# Mutating a nanobody against the phosphocarrier protein HPr

The target is the phosphocarrier protein HPr from a Clostridiales bacterium.

Target sequence: MIKRKVTLGGTVPFTAQRAQQLVALANTFSANILLQDRRGSFNGKSLLGVLSLGKLTGLEVTLIAEGMDEEAAVDALTASLESENEPSLT

Starting nanobody, numbered sequentially along its chain: QVQLQESGGGLVQPGGSLTLSCAASGYTDDDSIDGWFRQAPGKENEGVAAISGDGGIITYADSVKGRFTISRDNAKDTVYLRMNSLKPEDTAIYYCASFGYSREEGDYGIYWGQGTQVTVSS

In silico complex, binder last:
């Protein structure tokens, strides 16, 4: 089981397209994927789970992966989530 | 302002069918995720089904897979839930929900309808 804190969106909104892309990417892995905030844990492989978080932009969540490919899942999902918050300074 | 209005609820016998509709207004684009949740008396909200704005991704709760079908008509800004083989356990208030852009808030958020009652009883 791997846990990593991530922020959904930032200055650019966490759009519905980004949310569905997250779900699609999570479904390529066999690991269980949860998004956790202070309210609880939600299924990251489900559009229903993502919707249950409510307002997403700026929300800090703990990404939790458990399974044979948990490291690959966390790395890929983190990269996808952090793209617009990435400090792309040279 | 995003507004959602459910319709199509009612009383039906076990094994029966209903189709719920959720008409949305106030959206300015098709970048949304739309879904149905339900709440039985004294219980927490349960997610039922969700569909992406282009219809490309659909999720169902395990309790309704094979019995319920979510679909959308983007020309009418309407999402449908066709419910077949209804069971007493499906009795609940059904709420549509939409995650989409709100010009009024300047951000993406989730919006809820007021609910429509579905009762499955002999």
């Amino acid at each position: 089981m791997i846990k990593r804190k991530v922020t959904l969106g930032g200055t650019v909104p966490f759009t519905a397209q980004r949310a569905q892309q997250l779900v699609a990417l999570a479904n390529t892995f066999s690991a269980n994927i949860l998004l956790q905030d202070r309210r609880g844990s939600f299924n990251g492989k489900s559009l229903l789970g993502v919707l249950s978080l409510g307002k997403l932009t700026g929300l800090e969540v703990t990404l939790i992966a458990e399974g044979m490919d948990e490291e690959a899942a966390v790395d890929a999902l983190t990269a996808s989530l952090e793209s617009e918050n990435e400090p792309s300074l040279t | 302002q995003v507004q959602l209005q459910e319709s199509g609820g009612g009383l039906v016998q076990p094994g029966g069918s209903l189709t719920l509709s959720c008409a949305a207004s106030g959206y300015t684009d098709d970048d949304s995720i739309d879904g149905w949740f339900r709440q039985a008396p004294g219980k927490e909200n349960e997610g039922v089904a969700a569909i992406s704005g282009d219809g490309g991704i659909i999720t169902y709760a395990d309790s309704v897979k094979g019995r319920f079908t979510i679909s959308r008509d983007n020309a009418k800004d309407t999402v449908y839930l066709r419910m077949n083989s209804l069971k007493p356990e499906d009795t609940a208030i059904y709420y549509c929900a939409s995650f989409g852009y709100s010009r009024e808030e300047g951000d993406y958020g989730i919006y809820w309808g007021q609910g429509t009652q579905v009762t499955v009883s002999s």

None of these binders has been made or tested, so every structure and binding effect here is a prediction.

1. The binder's Ile57, in CDR2, rests against the target's Gln20 and Leu47. What happens on mutating Ile57 to Leu? Prediction: the mutation is expected to enhance affinity, and this design becomes the baseline. Leu57 keeps both partners and also reaches the target's Val23, while the binder's Ser52 gains a hydrogen bond to Gln20. Leucine branches farther from the backbone than isoleucine, which probably suits this greasy helical surface.

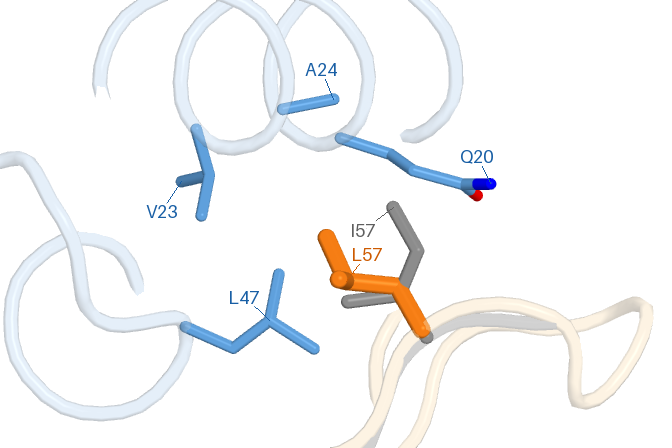
Ile57 to Leu beside target Gln20, Val23 and Leu47, with the old side chain gray, the new one orange and target residues blue. In every panel, a dashed line is a polar contact in that particular model; only those that persist from model to model count as bonds in the text.

2. Also in CDR2, Ala50 sits against the target's Leu47 and Leu48, and Asp54 grazes its Gln20. How does a design with Ala50 to Lys and Asp54 to Gly fare? Prediction: it is predicted to bind far worse, and no reliable bound structure emerges. A long, charged lysine pressed against leucines is a plausible cause, though the glycine may contribute.

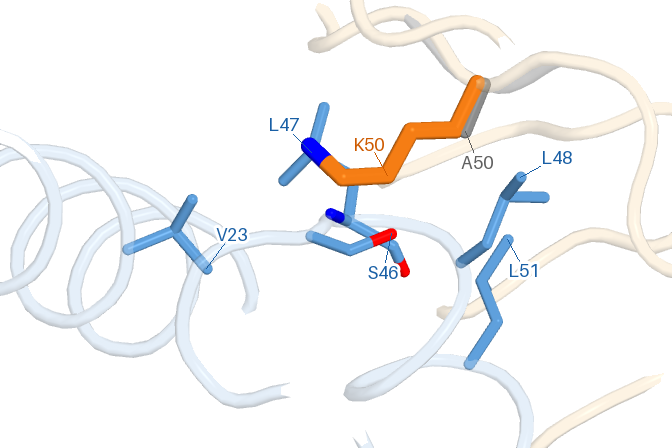
Ala50 to Lys, overlaid on the baseline pose, near target Leu47, Leu48 and Leu51.

3. In CDR3, Gly100 has no lasting contact with the target, while Ile110 lies against the target's Leu51 and Gly54. What follows from Gly100 to Ala with Ile110 to Val? Prediction: the pair is predicted to strengthen binding, and both mutations enter the baseline. Ala100 still has no steady partner and Val110 touches what isoleucine did, so the contacts do not explain the gain. Alanine may stiffen the loop, but neither mutation is tried alone.

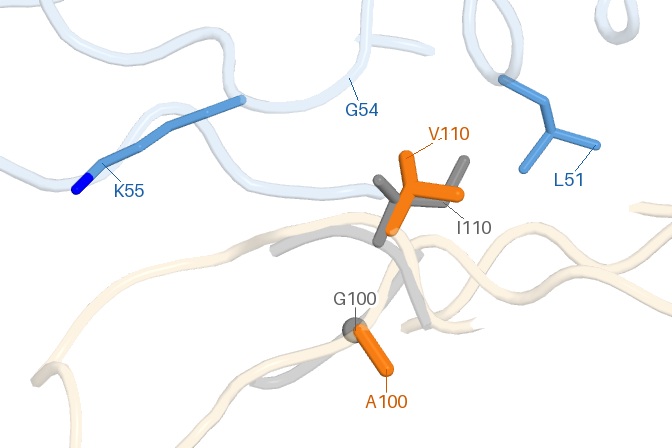
Ile110 to Val and Gly100 to Ala, with target Leu51, Gly54 and Lys55.

4. The binder's Phe99, in CDR3, meets the target's Ala16 and Leu56, whereas Arg103 has no regular target partner. What do Phe99 to Tyr and Arg103 to Glu do together? Prediction: affinity is expected to stay about the same, so the baseline stands. Tyr99 keeps the ring's contacts and adds a hydrogen bond to the backbone of the target's Phe14, and the binder's Asp54 gains one to Gln20. Glu103 remains unengaged. The new bonds may merely replace bonds to water.

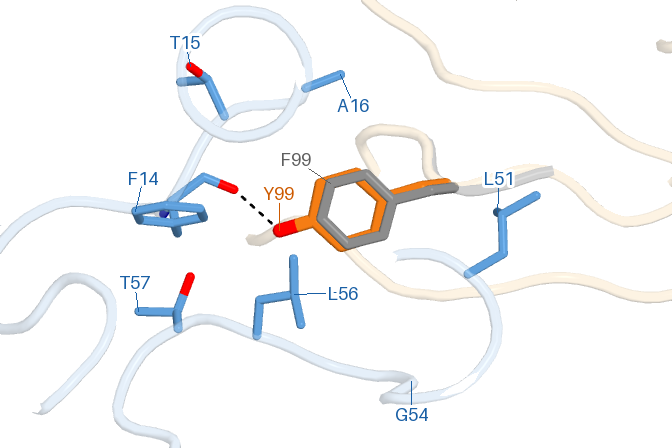
Phe99 to Tyr among target Phe14, Ala16 and Leu56.

5. In CDR1, Ser32 brushes the target's Ala16, and Ile33 nestles among its Ala16, Ala19, Leu47 and Leu51. In CDR2, Ser52 lies against the target's Gln20 and hydrogen-bonds to it. What comes of Ser32 to Phe, Ile33 to Phe and Ser52 to Arg? Prediction: a large loss of affinity is expected, with no dependable model of the complex. All three side chains grow, and crowding around position 33 or 52 is a reasonable guess.

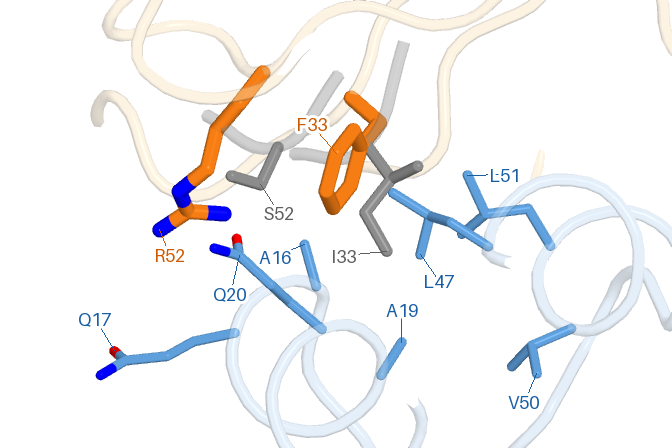
Ile33 to Phe and Ser52 to Arg, with target Ala16, Gln20, Leu47 and Leu51.

6. Consider again the binder's Ala50, against the target's Leu47 and Leu48, and Asp54, at the edge of its Gln20. What about Ala50 to Ile with Asp54 to Leu? Prediction: these mutations are predicted to weaken binding severely, leaving the docking uncertain. Isoleucine matches the leucines chemically, so if position 50 is responsible, the likely problem is lack of room.

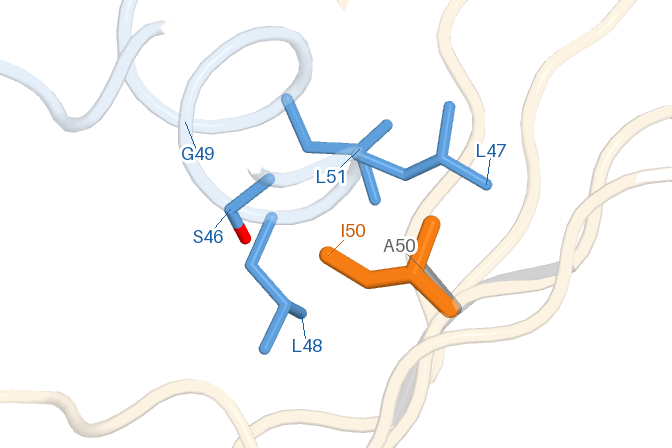
Ala50 to Ile, overlaid on the baseline pose, near target Leu47 and Leu48.

7. The binder's Gly53, in CDR2, only skims the target's Gln20. What is the effect of Gly53 to Ala? Prediction: the design is predicted to bind about as well as the baseline and is not kept. Ala53 is just as peripheral, so its methyl group probably has little to press against. Elsewhere, the binder's Asp31 gains a hydrogen bond to the backbone of Ala16, and its Ile33 touches Gln20.

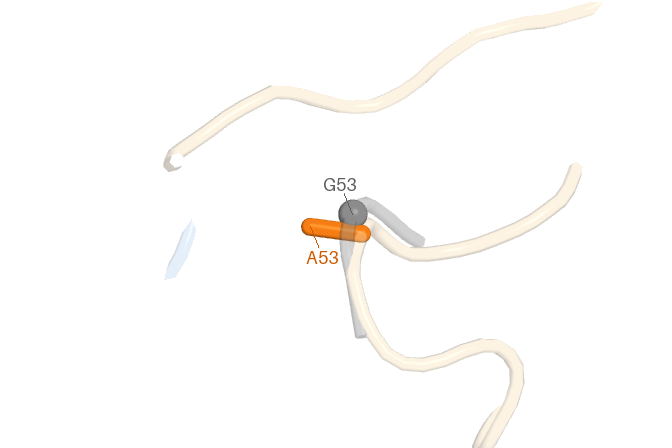
Gly53 to Ala, with no target residue near enough to be drawn.

8. The ring of the binder's Phe99 lies against the target's Ala16 and Leu56. What does Phe99 to Tyr do alone? Prediction: binding is predicted to be essentially unchanged, and the baseline keeps Phe99. The hydroxyl again bonds to the target's Phe14 backbone. The binder's Asp31 also bonds to the Ala16 backbone, and its Asp107 forms a salt bridge with Lys55. Either ring seems to fit, and added polar contacts need not raise predicted affinity.

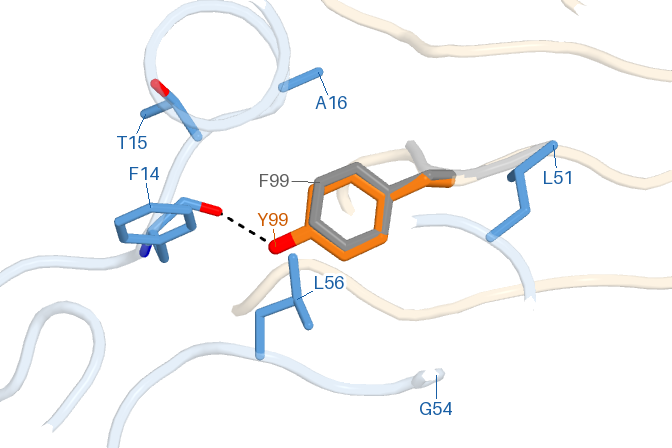
Phe99 to Tyr, with target Phe14, Ala16 and Leu56.

9. The binder's Ser52 hydrogen-bonds to the target's Gln20, and Tyr108, in CDR3, covers the target's Pro13, Thr15 and Ala16. Where do Ser52 to Ile and Tyr108 to Asn lead? Prediction: they are expected to reduce affinity sharply, and the complex cannot be modelled with confidence. Isoleucine lacks serine's hydroxyl and asparagine lacks tyrosine's broad face, so either loss could be responsible.

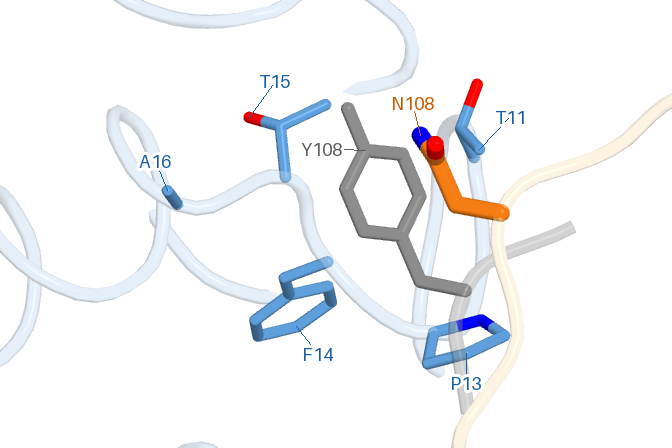
Tyr108 to Asn beside target Pro13, Thr15 and Ala16.

10. The binder's Gly35 and Gly106 lightly touch the target's Leu51 and Pro13, respectively, and Phe99 contacts its Ala16 and Leu56. What results from Gly35 to Leu, Phe99 to His and Gly106 to Trp? Prediction: this design is predicted to bind much worse, with no convincing placement on the target. Bulk in place of the glycines could crowd the interface, and histidine is smaller and more polar than phenylalanine. These effects cannot be separated.

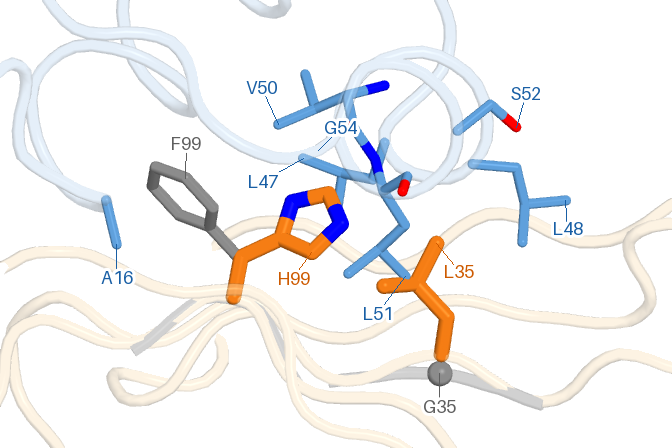
Phe99 to His and Gly35 to Leu, overlaid on the baseline pose, near target Ala16 and Leu51.

11. The binder's Leu57 spans the target's Gln20, Val23 and Leu47. How does Leu57 to Asn compare? Prediction: asparagine is predicted to weaken binding, so leucine stays. Asn57 hydrogen-bonds to Gln20 but gives up the packing against Val23 and Leu47. The binder's Phe99 picks up Thr15 and its Asp107 pairs with Lys55, yet these additions apparently cannot replace the lost hydrophobic contact.

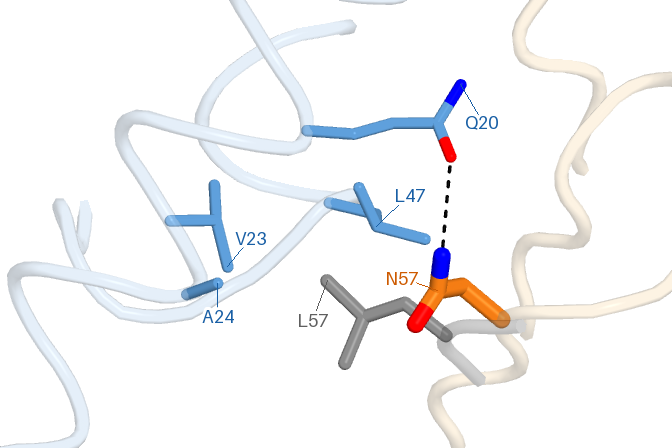
Leu57 to Asn, with target Gln20, Val23 and Leu47.

12. The binder's Ser32 and Gly106 just reach the target's Ala16 and Pro13, respectively, while Phe99 rests on its Ala16 and Leu56. What happens with Ser32 to Arg, Phe99 to Tyr and Gly106 to Pro? Prediction: the combination is predicted to bind better, and all three mutations join the baseline. Tyr99 bonds to the Phe14 backbone and the binder's Asp107 pairs with Lys55, but both also occur in design 8 without benefit. Arg32 hardly meets the target and Pro106 has no steady contact, so the cause is unclear. Proline may help hold CDR3 in shape.

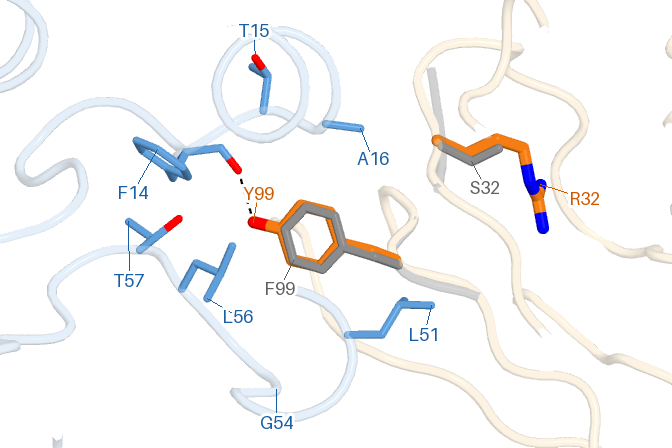
Phe99 to Tyr and Ser32 to Arg, with target Phe14, Ala16 and Leu56.

13. The binder's Ile33 now contacts the target's Ala16, Leu47 and Leu51, and Tyr99 touches its Ala16, Leu56 and Phe14 backbone. What do Ile33 to Val and Tyr99 to Ile bring? Prediction: affinity is expected to fall steeply, and no trustworthy pose is found. Both replacements are hydrophobic but smaller, and may leave gaps around Ala16.

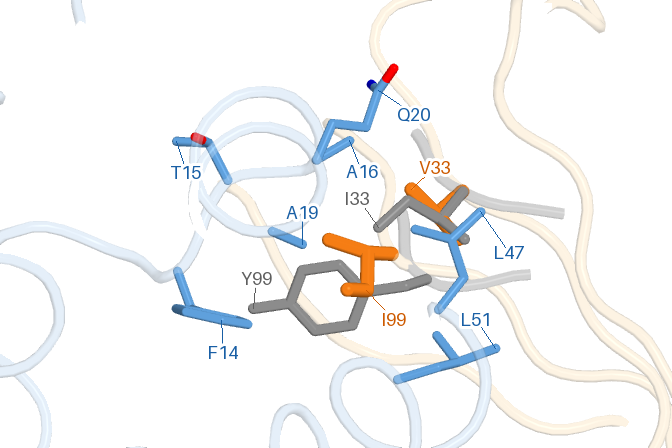
Tyr99 to Ile and Ile33 to Val, near target Phe14, Ala16, Leu47 and Leu51.

14. The binder's Asp31 touches the target's Ala16 and hydrogen-bonds to its Gln17 backbone. Ile33 meets the target's Ala16, Leu47 and Leu51, and Tyr108 its Pro13, Thr15 and Ala16. What is the result of Asp31 to Ser, Ile33 to Phe and Tyr108 to Glu? Prediction: the three are predicted to weaken binding greatly, leaving the arrangement of the complex in doubt. Phe33 also appears in design 5, which makes it a suspect, but losing the aspartate or the tyrosine ring could matter as much.

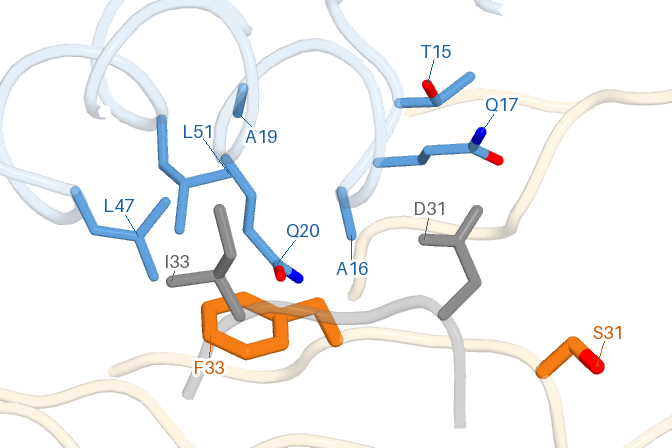
Ile33 to Phe and Asp31 to Ser, with target Ala16, Gln17, Leu47 and Leu51.

15. The binder's Ala50 faces the target's Leu47 and Leu48, and Tyr99 lies against its Ala16 and Leu56 while bonding to the Phe14 backbone. How do Ala50 to Glu and Tyr99 to Asp fare? Prediction: much worse binding is predicted, with no credible docking. Each mutation puts a negative charge against nonpolar side chains, where shedding water is probably costly.

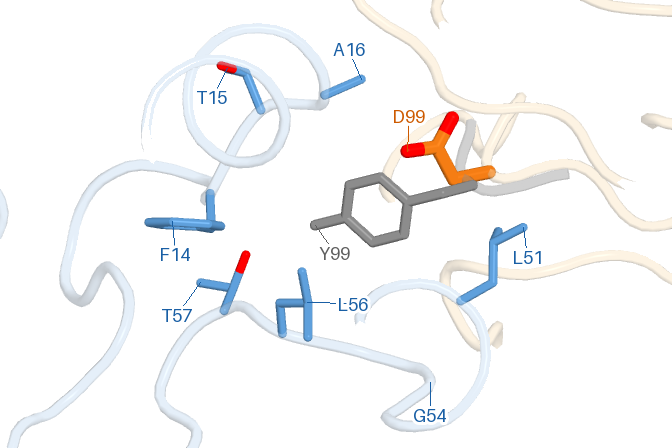
Tyr99 to Asp, overlaid on the baseline pose, near target Phe14, Ala16 and Leu56.

16. The binder's Arg32 grazes the target's Ala16, and Asp54 now hydrogen-bonds to its Gln20. What changes with Arg32 to Lys and Asp54 to Leu? Prediction: affinity is expected to hold roughly level, and the baseline is retained. Lys32 keeps the faint contact, while Leu54 loses the hydrogen bond and only brushes the target's Gln17. That bond seems dispensable. Tolerance of Leu54 here also points to Ile50 as the likelier problem in design 6.

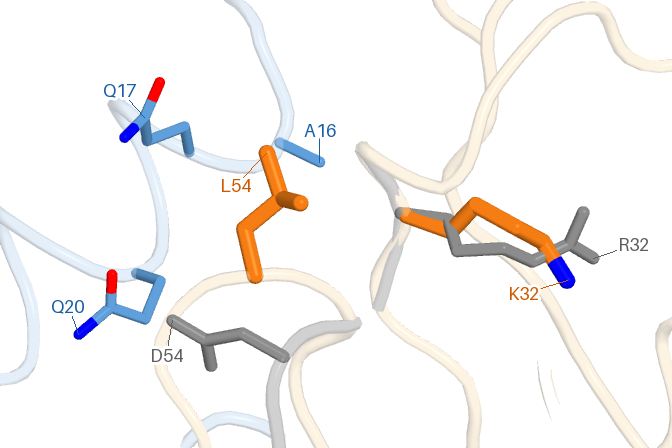
Asp54 to Leu and Arg32 to Lys, with target Ala16, Gln17 and Gln20.

17. The binder's Ala50 meets the target's Leu47 and Leu48, Leu57 its Gln20, Val23 and Leu47, and Tyr99 its Phe14, Ala16 and Leu56. What follows from Ala50 to Met, Leu57 to Tyr and Tyr99 to Met? Prediction: the design is predicted to bind far worse, and its position on the target is unresolved. Methionine may be too large at 50 and a poor substitute for a flat ring at 99, while the share of Tyr57 is unknown.

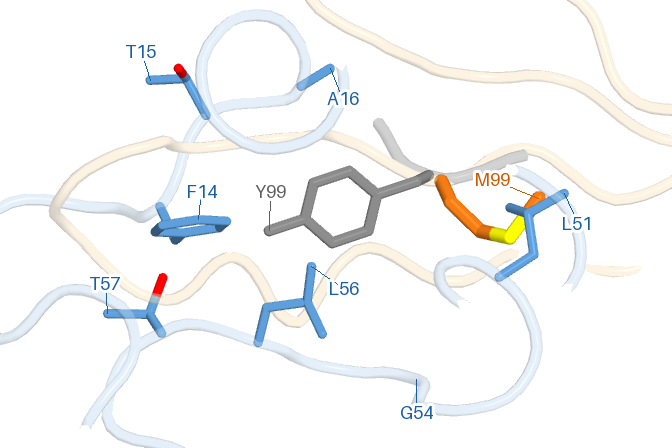
Tyr99 to Met, overlaid on the baseline pose, near target Phe14, Ala16 and Leu56.

18. The binder's Leu57 lies across the target's Gln20, Val23 and Leu47, and Glu105, in CDR3, scarcely reaches its Lys55. What about Leu57 to Tyr with Glu105 to Tyr? Prediction: the pair is expected to reduce affinity and is set aside. Tyr57 keeps Val23 and Leu47 and hydrogen-bonds to the target's Asn27, but leaves Gln20. Tyr105 leans on Lys55, and the binder's Thr59 loses contact with Leu48. The larger ring at 57 may shift CDR2, although losing a negative charge near Lys55 could also contribute.

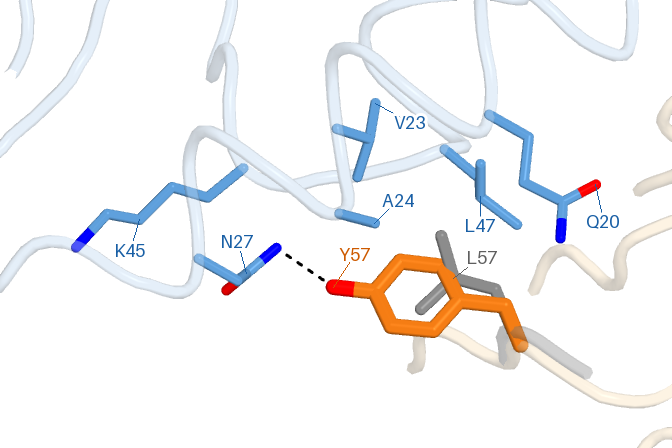
Leu57 to Tyr, with target Gln20, Val23, Asn27 and Leu47.

19. The binder's Tyr99 rests on the target's Ala16 and Leu56 and bonds to its Phe14 backbone. What does Tyr99 to Val do alone? Prediction: this mutation is predicted to weaken binding drastically, and no reliable complex is obtained. Since phenylalanine serves about as well as tyrosine, the missing ring probably matters more than the missing hydroxyl. Valine seems too short to fill the space.

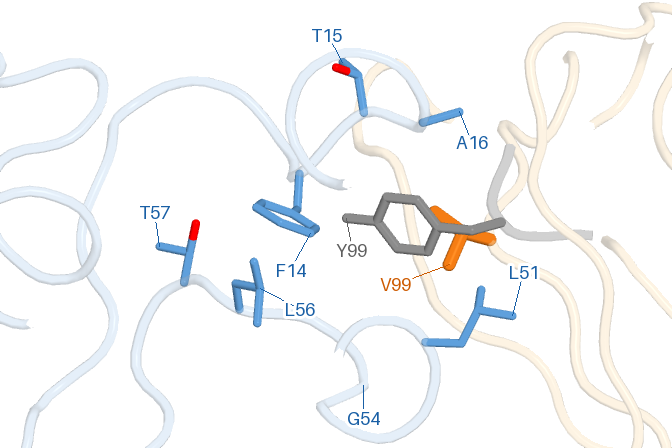
Tyr99 to Val among target Phe14, Ala16 and Leu56.

The best overall is design 12, which has a confidently modelled interface and is predicted to bind far better than the starting nanobody. It carries Ser32 to Arg, Ile57 to Leu, Phe99 to Tyr, Gly100 to Ala, Gly106 to Pro and Ile110 to Val.

Final sequence: QVQLQESGGGLVQPGGSLTLSCAASGYTDDDRIDGWFRQAPGKENEGVAAISGDGGLITYADSVKGRFTISRDNAKDTVYLRMNSLKPEDTAIYYCASYAYSREEPDYGVYWGQGTQVTVSS

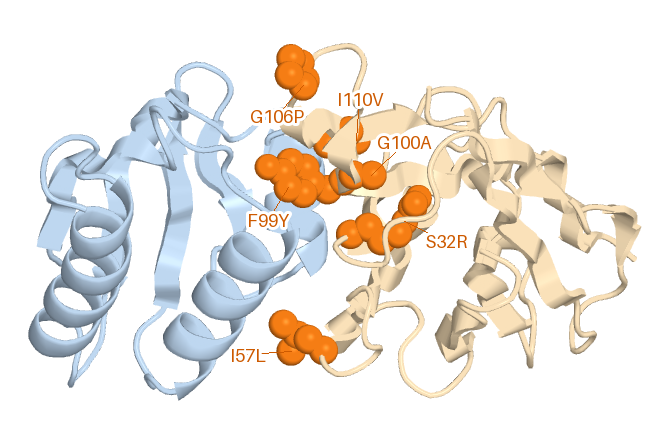
The final complex, with the target pale blue, the binder pale orange and the side chains that differ from the start as orange spheres.

What does this target want from a binder? The predictions favor closely fitted nonpolar side chains over its helical residues Ala16, Val23, Leu47, Leu48 and Leu51. The clearest evidence is for leucine at binder position 57 and a phenylalanine or tyrosine ring at 99. Combined mutations also suggest keeping a small alanine at 50, a medium-sized isoleucine at 33 and a broad tyrosine at 108. The framework's Phe37, never varied, covers the target's Leu48 and Leu51.

Around this core, the favored design places polar groups: Asp31 to the target's Gln17 backbone, Ser52 to Gln20, Thr59 to the Leu47 backbone, and Asp107 to Lys55 and Thr57. It also has Arg32, Ala100, Pro106 and Val110, whose individual contributions remain unknown.

The predictions argue against bulk or charge at 50, removing the ring at 99, and trading hydrophobic packing at 57 for a hydrogen bond. On this surface, they favor a good fit over additional polar contacts.